Redesigning a minibinder against a DUF7768 domain-containing protein

The target, a DUF7768 domain-containing protein or one domain of it, had this sequence: MKKVYICSPYRPTGQNPEAERKRNVEKAQTACRLAIDAGYLPLAPHLYFTQMLNDDELFERFLGMAYGSLWLDEADEMWVIGTELSDGMKQELEYARKKNIPVTMKKV

The starting design was a 94-residue minibinder: METKKEKKKEEEDFKKAVKLLEKFVEVMEKLMEMKENGADPKDIEKLEKKAYELMNEVTKLYNKLSGEMTSEFRKIQAKILTEEMKKRKKKKKN

Computed backbone of the complex, before any changes:
Amino acid sequence: MKKVYICSPYRPTGQNPEAERKRNVEKAQTACRLAIDAGYLPLAPHLYFTQMLNDDELFERFLGMAYGSLWLDEADEMWVIGTELSDGMKQELEYARKKNIPVTMKKV
Amino acid sequence: METKKEKKKEEEDFKKAVKLLEKFVEVMEKLMEMKENGADPKDIEKLEKKAYELMNEVTKLYNKLSGEMTSEFRKIQAKILTEEMKKRKKKKKN
């Protein structure tokens, strides 16, 4: 079974951060469902580690970034969700390129 | 072909990134103490900005690393940060 890393926005950047974060979570969940329907095992660190680590706390955010990258090492592919890339998504994309992980852009 | 020079530079960047990560942990420890002691919010904010700057410096060096070295750095990063979490739990044990 192929594993796909879901690269999607999480952190709000606009005026309504709670609503934006909720939409970002829902978008990641939709991408995970598409992956399941396509026979993949989705890896979505933003959906998982943010339940145990407070992403608004710098120390815990930095730890979550490390865990997310280590999960990305296990992925067979990456799906980049959306048309605008956050700084975090750009870093994950660069990491995937360094590791020769195939990248696909997906709309949800 | 500057393979040895490139590896030495990458090792220096890696070591520097680890030192900055350790400094980040020290700053975060000071922040926790300041918040517990009711320090001036402006002093807390100033030190929070320093922590962000250290994180950004670590990230810049990290981005220069090869794919193998990025994986090694993230393992060390997780180890150092989780060791700090263990120290915090031990302080609460008594």

The site lay on the target's helices. At one end was a hydrophobic patch of L58, F59, F62 and L63, and beyond A66, S69 and L70 lay the more polar D73, Y95, K98 and K99. The binder's first two helices gathered around the patch, while its third ran the length of the site. All structures and outcomes here were computed, and none was measured in an experiment. Substitutions always refer to the binder.

The first round combined A51->Q and T59->I, and predicted binding was essentially unchanged. Both longer side chains in helix 2 reached the target, Q51 meeting its L58 and I59 meeting its F62 and M65, where the originals had only grazed the surface. The added contact brought no clear benefit, and the starting design stayed.

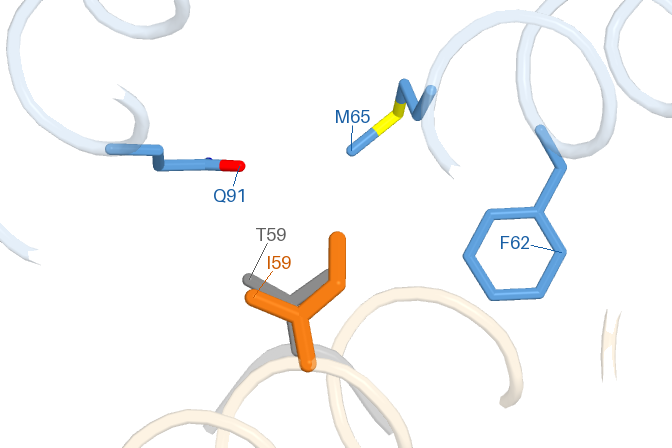
T59->I near target F62, M65 and Q91, with the old side chain gray, the new one orange and target residues blue. Only one of the repeated predictions is pictured each time, with dashes for its possible hydrogen bonds; a bond that most other predictions lack is treated as absent in the text.

Round two made M28->Q, Y62->V, S71->T and E84->F, and predicted binding was stronger. Q28 and F84 both lay against target F59, as their predecessors had, but phenylalanine plausibly suited that ring better than a charged glutamate. T71 kept serine's hydrogen bonds to target D73, Y95 and K99 and, with its extra methyl group, also nestled against D73. V62 gave up tyrosine's contact with target Y95 and made a backbone hydrogen bond to K98. Nearby, binder T70 also bonded to K98, while binder R74 lost its bond to target S69. No single substitution could be credited, and all four were carried forward.

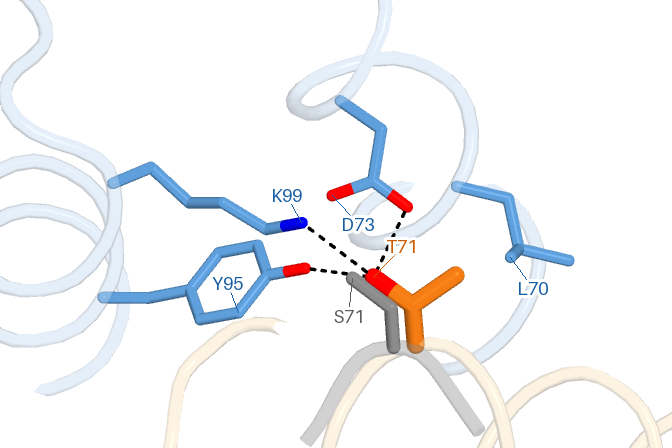
S71->T with target L70, D73, Y95 and K99.

Next came G67->P alone, which ranked better and was kept. Glycine, in helix 3, had hardly reached target Y95, K98 and K99, whereas the proline ring rested against all three. Proline also restricts the backbone and may have steadied the start of the helix. The gain came despite the loss of hydrogen bonds from binder V62 and T70 to target K98, and from binder T71 to target K99.

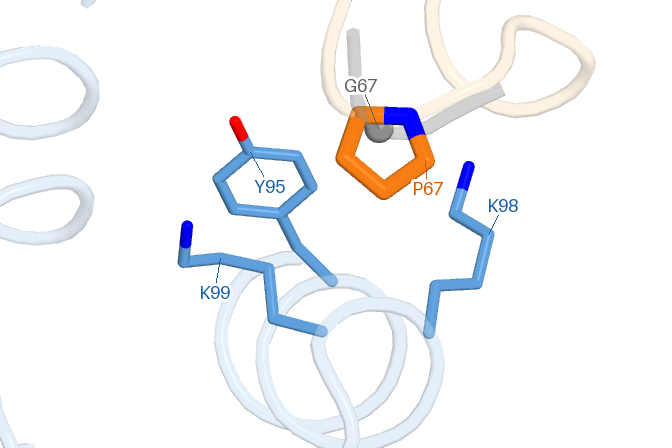
G67->P with target Y95, K98 and K99.

Round four tried Y52->N, V58->F, R74->K and F84->K, and predicted binding was much weaker. N52 lost tyrosine's hold on target L58, and the bulky F58 only brushed target F62, which valine had fitted against. K74 no longer reached target A66, and K84 put a charge beside target F59. Contacts shifted around the patch, with binder L21, F24 and M55 each losing a partner while binder V25, Q28 and E29 gained one. This suggested a disturbed fit, though the blame could not be divided, and the set was dropped.

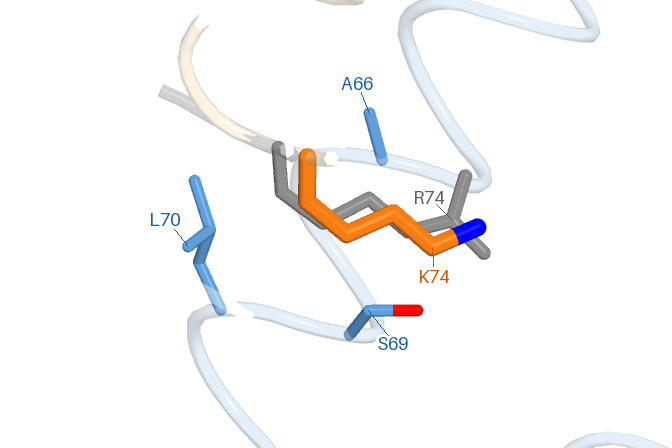
R74->K with target A66, S69 and L70.

In round five, K30->E and A51->Q improved predicted binding, and the pair joined the best design so far. Q51 again extended to target L58, which alanine had scarcely reached. Position 30, in helix 1, had no lasting target contact either way, so any effect of its charge reversal was presumably indirect. Since A51->Q had brought no gain in the first round, in different company, its contact was not a sure explanation.

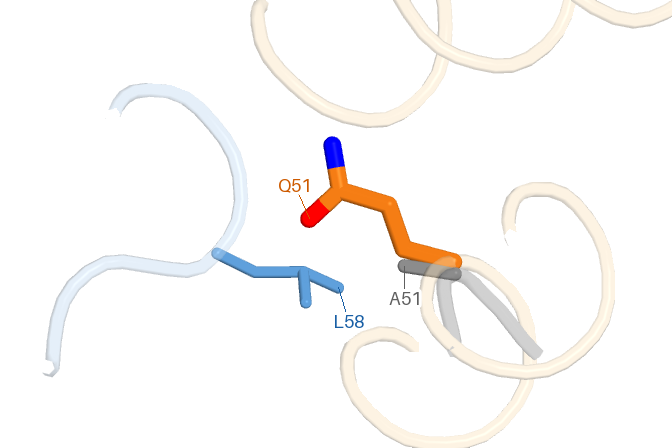
A51->Q with target L58.

With Q28->K and L81->M in round six, the design ranked about the same. K28 stayed against target F59 and added a salt bridge to target E57, while M81 covered target F59, F62 and L63 just as leucine had. Exposed salt bridges often yield little because water competes for both charges, which may have applied here. Neither substitution was kept.

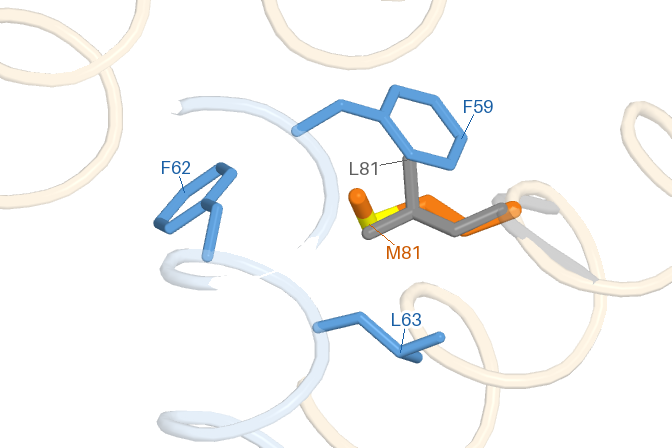
L81->M with target F59, F62 and L63.

Round seven tested R74->Y by itself, and the predicted effect was negative. Arginine had stretched from helix 3 across target A66, S69 and L70. Tyrosine kept S69 and L70 but traded A66 for target Y95. The hydrogen bonds lost in round three returned, yet binder P67 lost its contact with target K99 and a backbone hydrogen bond it had by then formed with Y95. A rigid ring seemed to fit less well than arginine's long, flexible chain, so R74 stayed.

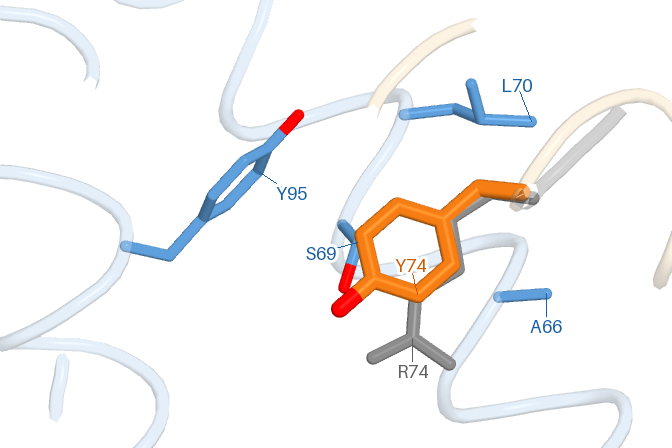
R74->Y with target A66, S69, L70 and Y95.

Round eight brought E12->K, T70->A, R74->F and M85->L, giving what was expected to be a weaker binder. F74 behaved like the tyrosine, leaving target A66 for Y95, and binder P67 again lost its backbone bond. L85 kept target F59 but fell short of L63, which methionine had come to touch. A70 still met target Y95, and position 12 remained off the interface. The ring at 74 was a reasonable suspect, though not isolated here, and the set was discarded.

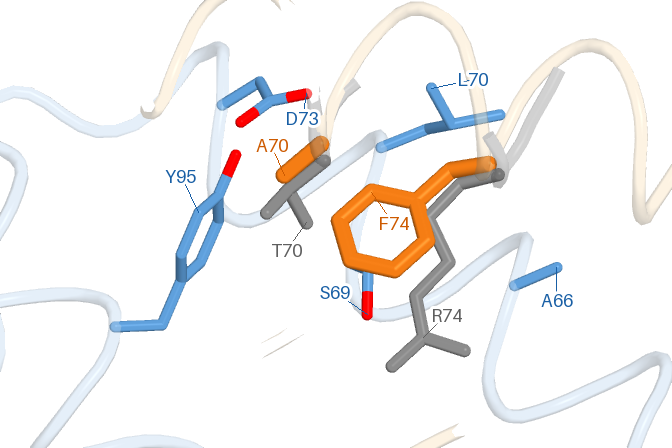
R74->F and T70->A with target A66, S69, L70, D73 and Y95.

The ninth round paired Y52->W with Q77->E and ranked worse. W52 touched target L58, as tyrosine had. E77 remained against target F62 and A66 but lost glutamine's hydrogen bond to the backbone of F62. Glutamine's amide can donate a hydrogen bond to a backbone carbonyl, and a charged glutamate cannot. That offered a likely cause, although the tryptophan may have contributed. Both were left behind.

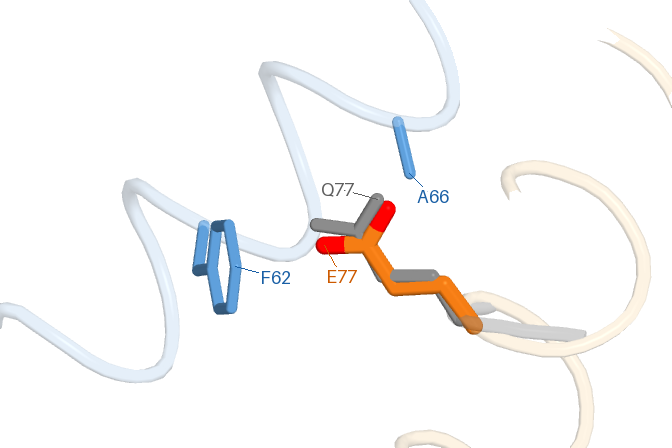
Q77->E with target F62 and A66.

In round ten, Q77->L alone sharply reduced predicted binding. Leucine still touched target F62, but it had no way to bond to that residue's backbone, and it lost target A66 as well. Even beside a hydrophobic patch, this helix 3 position appeared to need a polar tip, and glutamine stayed.

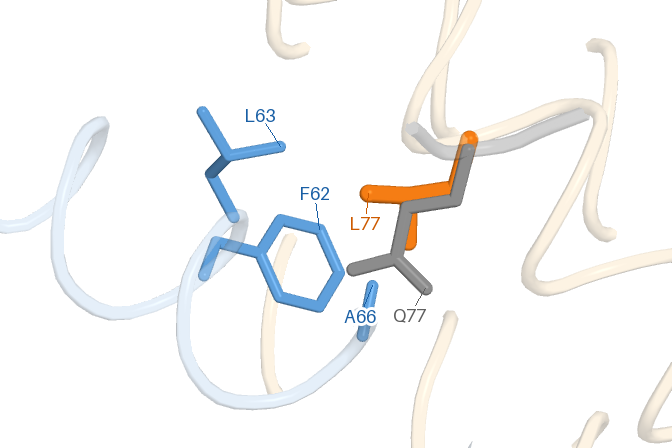
Q77->L with target F62, L63 and A66.

E48->M, in round eleven, left predicted binding about where it was. Both side chains made only glancing contact with target L58 from helix 2, so the more hydrophobic one probably had little to bury. It was not adopted.

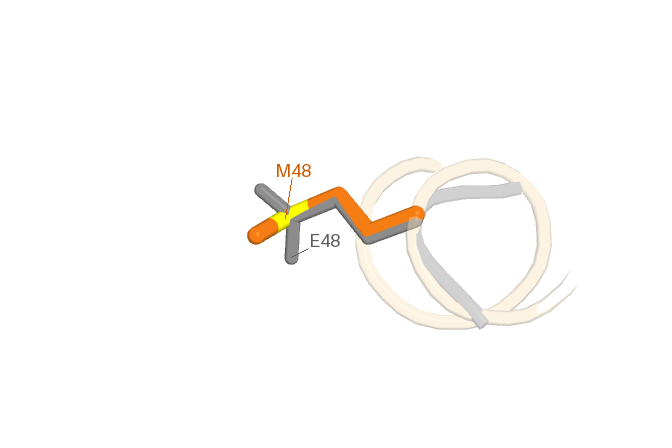
E48->M, with no target residue close enough to be drawn.

Round twelve introduced Q77->M, and predicted binding was far weaker. Methionine, similar to glutamine in length, preserved the contacts with target F62 and A66 but not the hydrogen bond. Binder P67 also lost its bond to target Y95, binder R74 left target A66, and binder T82 left target L63. Every replacement at 77 had removed the bond to the F62 backbone, suggesting that it helped hold helix 3 in place. Q77 was retained.

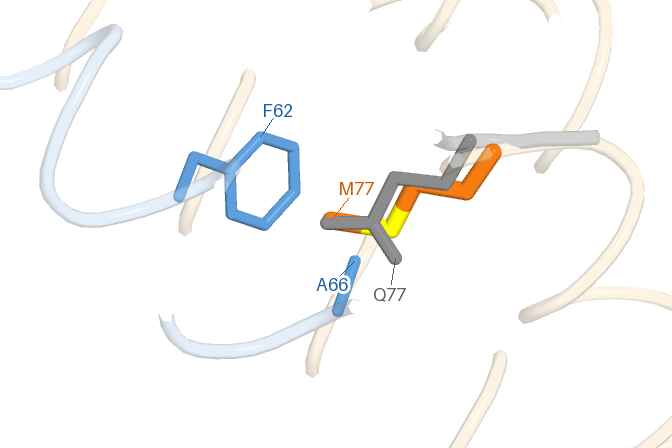
Q77->M with target F62 and A66.

For L81->M and F84->L in round thirteen, the predicted effect was neutral. M81 again covered target F59, F62 and L63, and L84 took over the contact with F59. Elsewhere, binder P67 gained packing against target Y95 and binder L21 slipped off target F62. This end of helix 3 seemed to accept different hydrophobic shapes, but the pair was not kept.

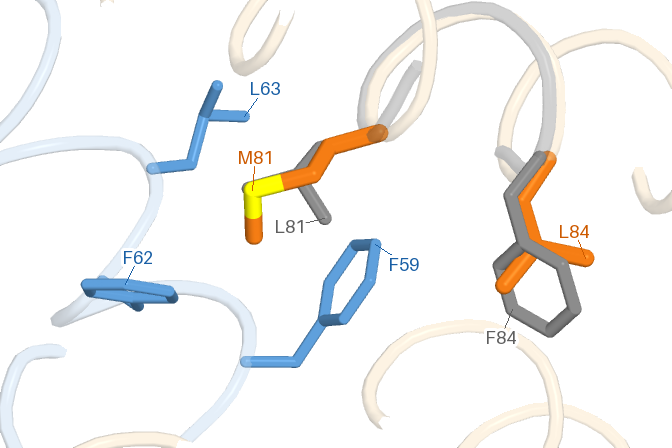
L81->M and F84->L with target F59, F62 and L63.

Round fourteen applied L21->I, M55->Y, P67->M and T82->Y, and the design ranked far worse. I21 kept target F62, while Y55 kept target L58 and F62 and added M65. M67 touched target Y95 and K99, but lacked proline's backbone bond to Y95 and its contact with K98. Y82 lost threonine's contact with target L63 and found no other steady partner. Losing the proline and crowding the patch with large rings were both plausible causes, and all four were rejected.

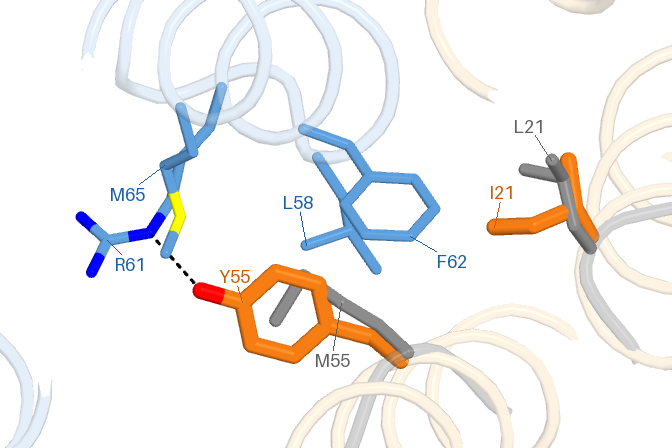
M55->Y and L21->I with target L58, R61, F62 and M65.

T59->I returned on its own in round fifteen, with predicted binding again largely unchanged. Isoleucine settled against target M65, whereas threonine had only skimmed M65 and Q91. As in the first round, extra contact here seemed to count for little, and T59 stayed.

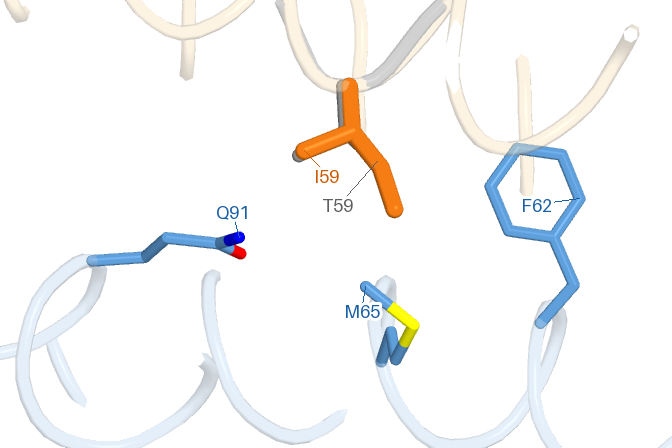
T59->I with target F62, M65 and Q91.

Round sixteen made N63->I, K64->R, K75->R and F84->Y, and the design ranked much as before. I63 added contact with target Q91 and kept the hydrogen bond to K98, which came from the binder's backbone and so did not require asparagine. R64 and R75 remained on the fringes of target K98 and L70, respectively, and Y84 still lay against target F59. Binder P67 lost its bond to target Y95 with no clear overall penalty, so that bond alone was unlikely to explain the earlier setbacks. None was carried forward.

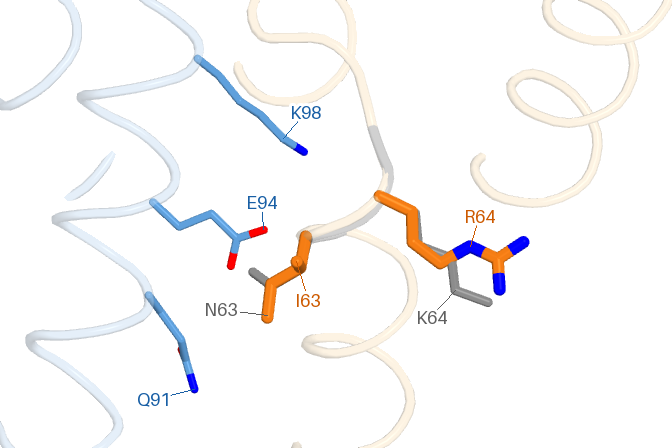
N63->I and K64->R with target Q91, E94 and K98.

The best design overall was the one from round five, carrying M28->Q, K30->E, A51->Q, Y62->V, G67->P, S71->T and E84->F. It ranked far better than the start, and its interface was predicted with confidence. Its sequence was: METKKEKKKEEEDFKKAVKLLEKFVEVQEELMEMKENGADPKDIEKLEKKQYELMNEVTKLVNKLSPEMTTEFRKIQAKILTEFMKKRKKKKKN

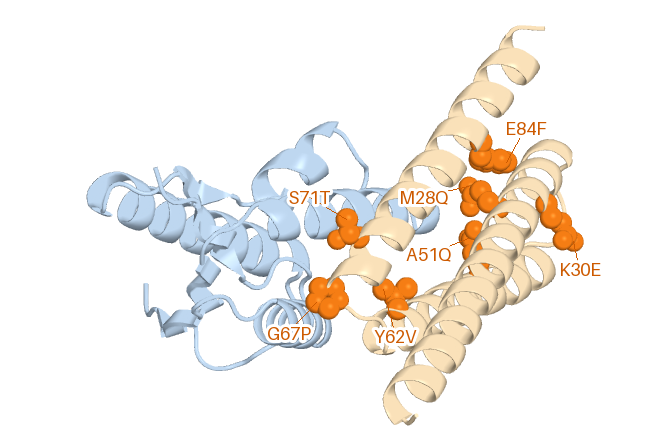
The final complex, with the target pale blue, the binder pale orange and side chains that differ from the start as orange spheres.

The predictions favored a close, mostly hydrophobic cover over target L58, F59, F62 and L63, supplied by binder L21, F24, Y52, M55, V58, L81, F84 and M85, with Q28, Q51 and T82 alongside. Methionine was tolerated at 81, as were leucine and tyrosine at 84. In the middle of the site, they favored glutamine at binder position 77 to bond with the target's F62 backbone, and arginine at 74 to span target A66, S69 and L70. At the polar end, they favored proline at 67 against target Y95, K98 and K99, accompanied by a small hydroxyl side chain at 71 bonding to target D73 and Y95, and by backbone bonds from binder 63 and 65 to target K98.

The clearest things to avoid, by these predictions, were a hydrophobic residue at binder position 77 and an aromatic ring at 74. Large rings at 55, 58 and 82 were also suspect, though tested only alongside other changes, and extra hydrophobic bulk at 48 or 59 offered no predicted gain.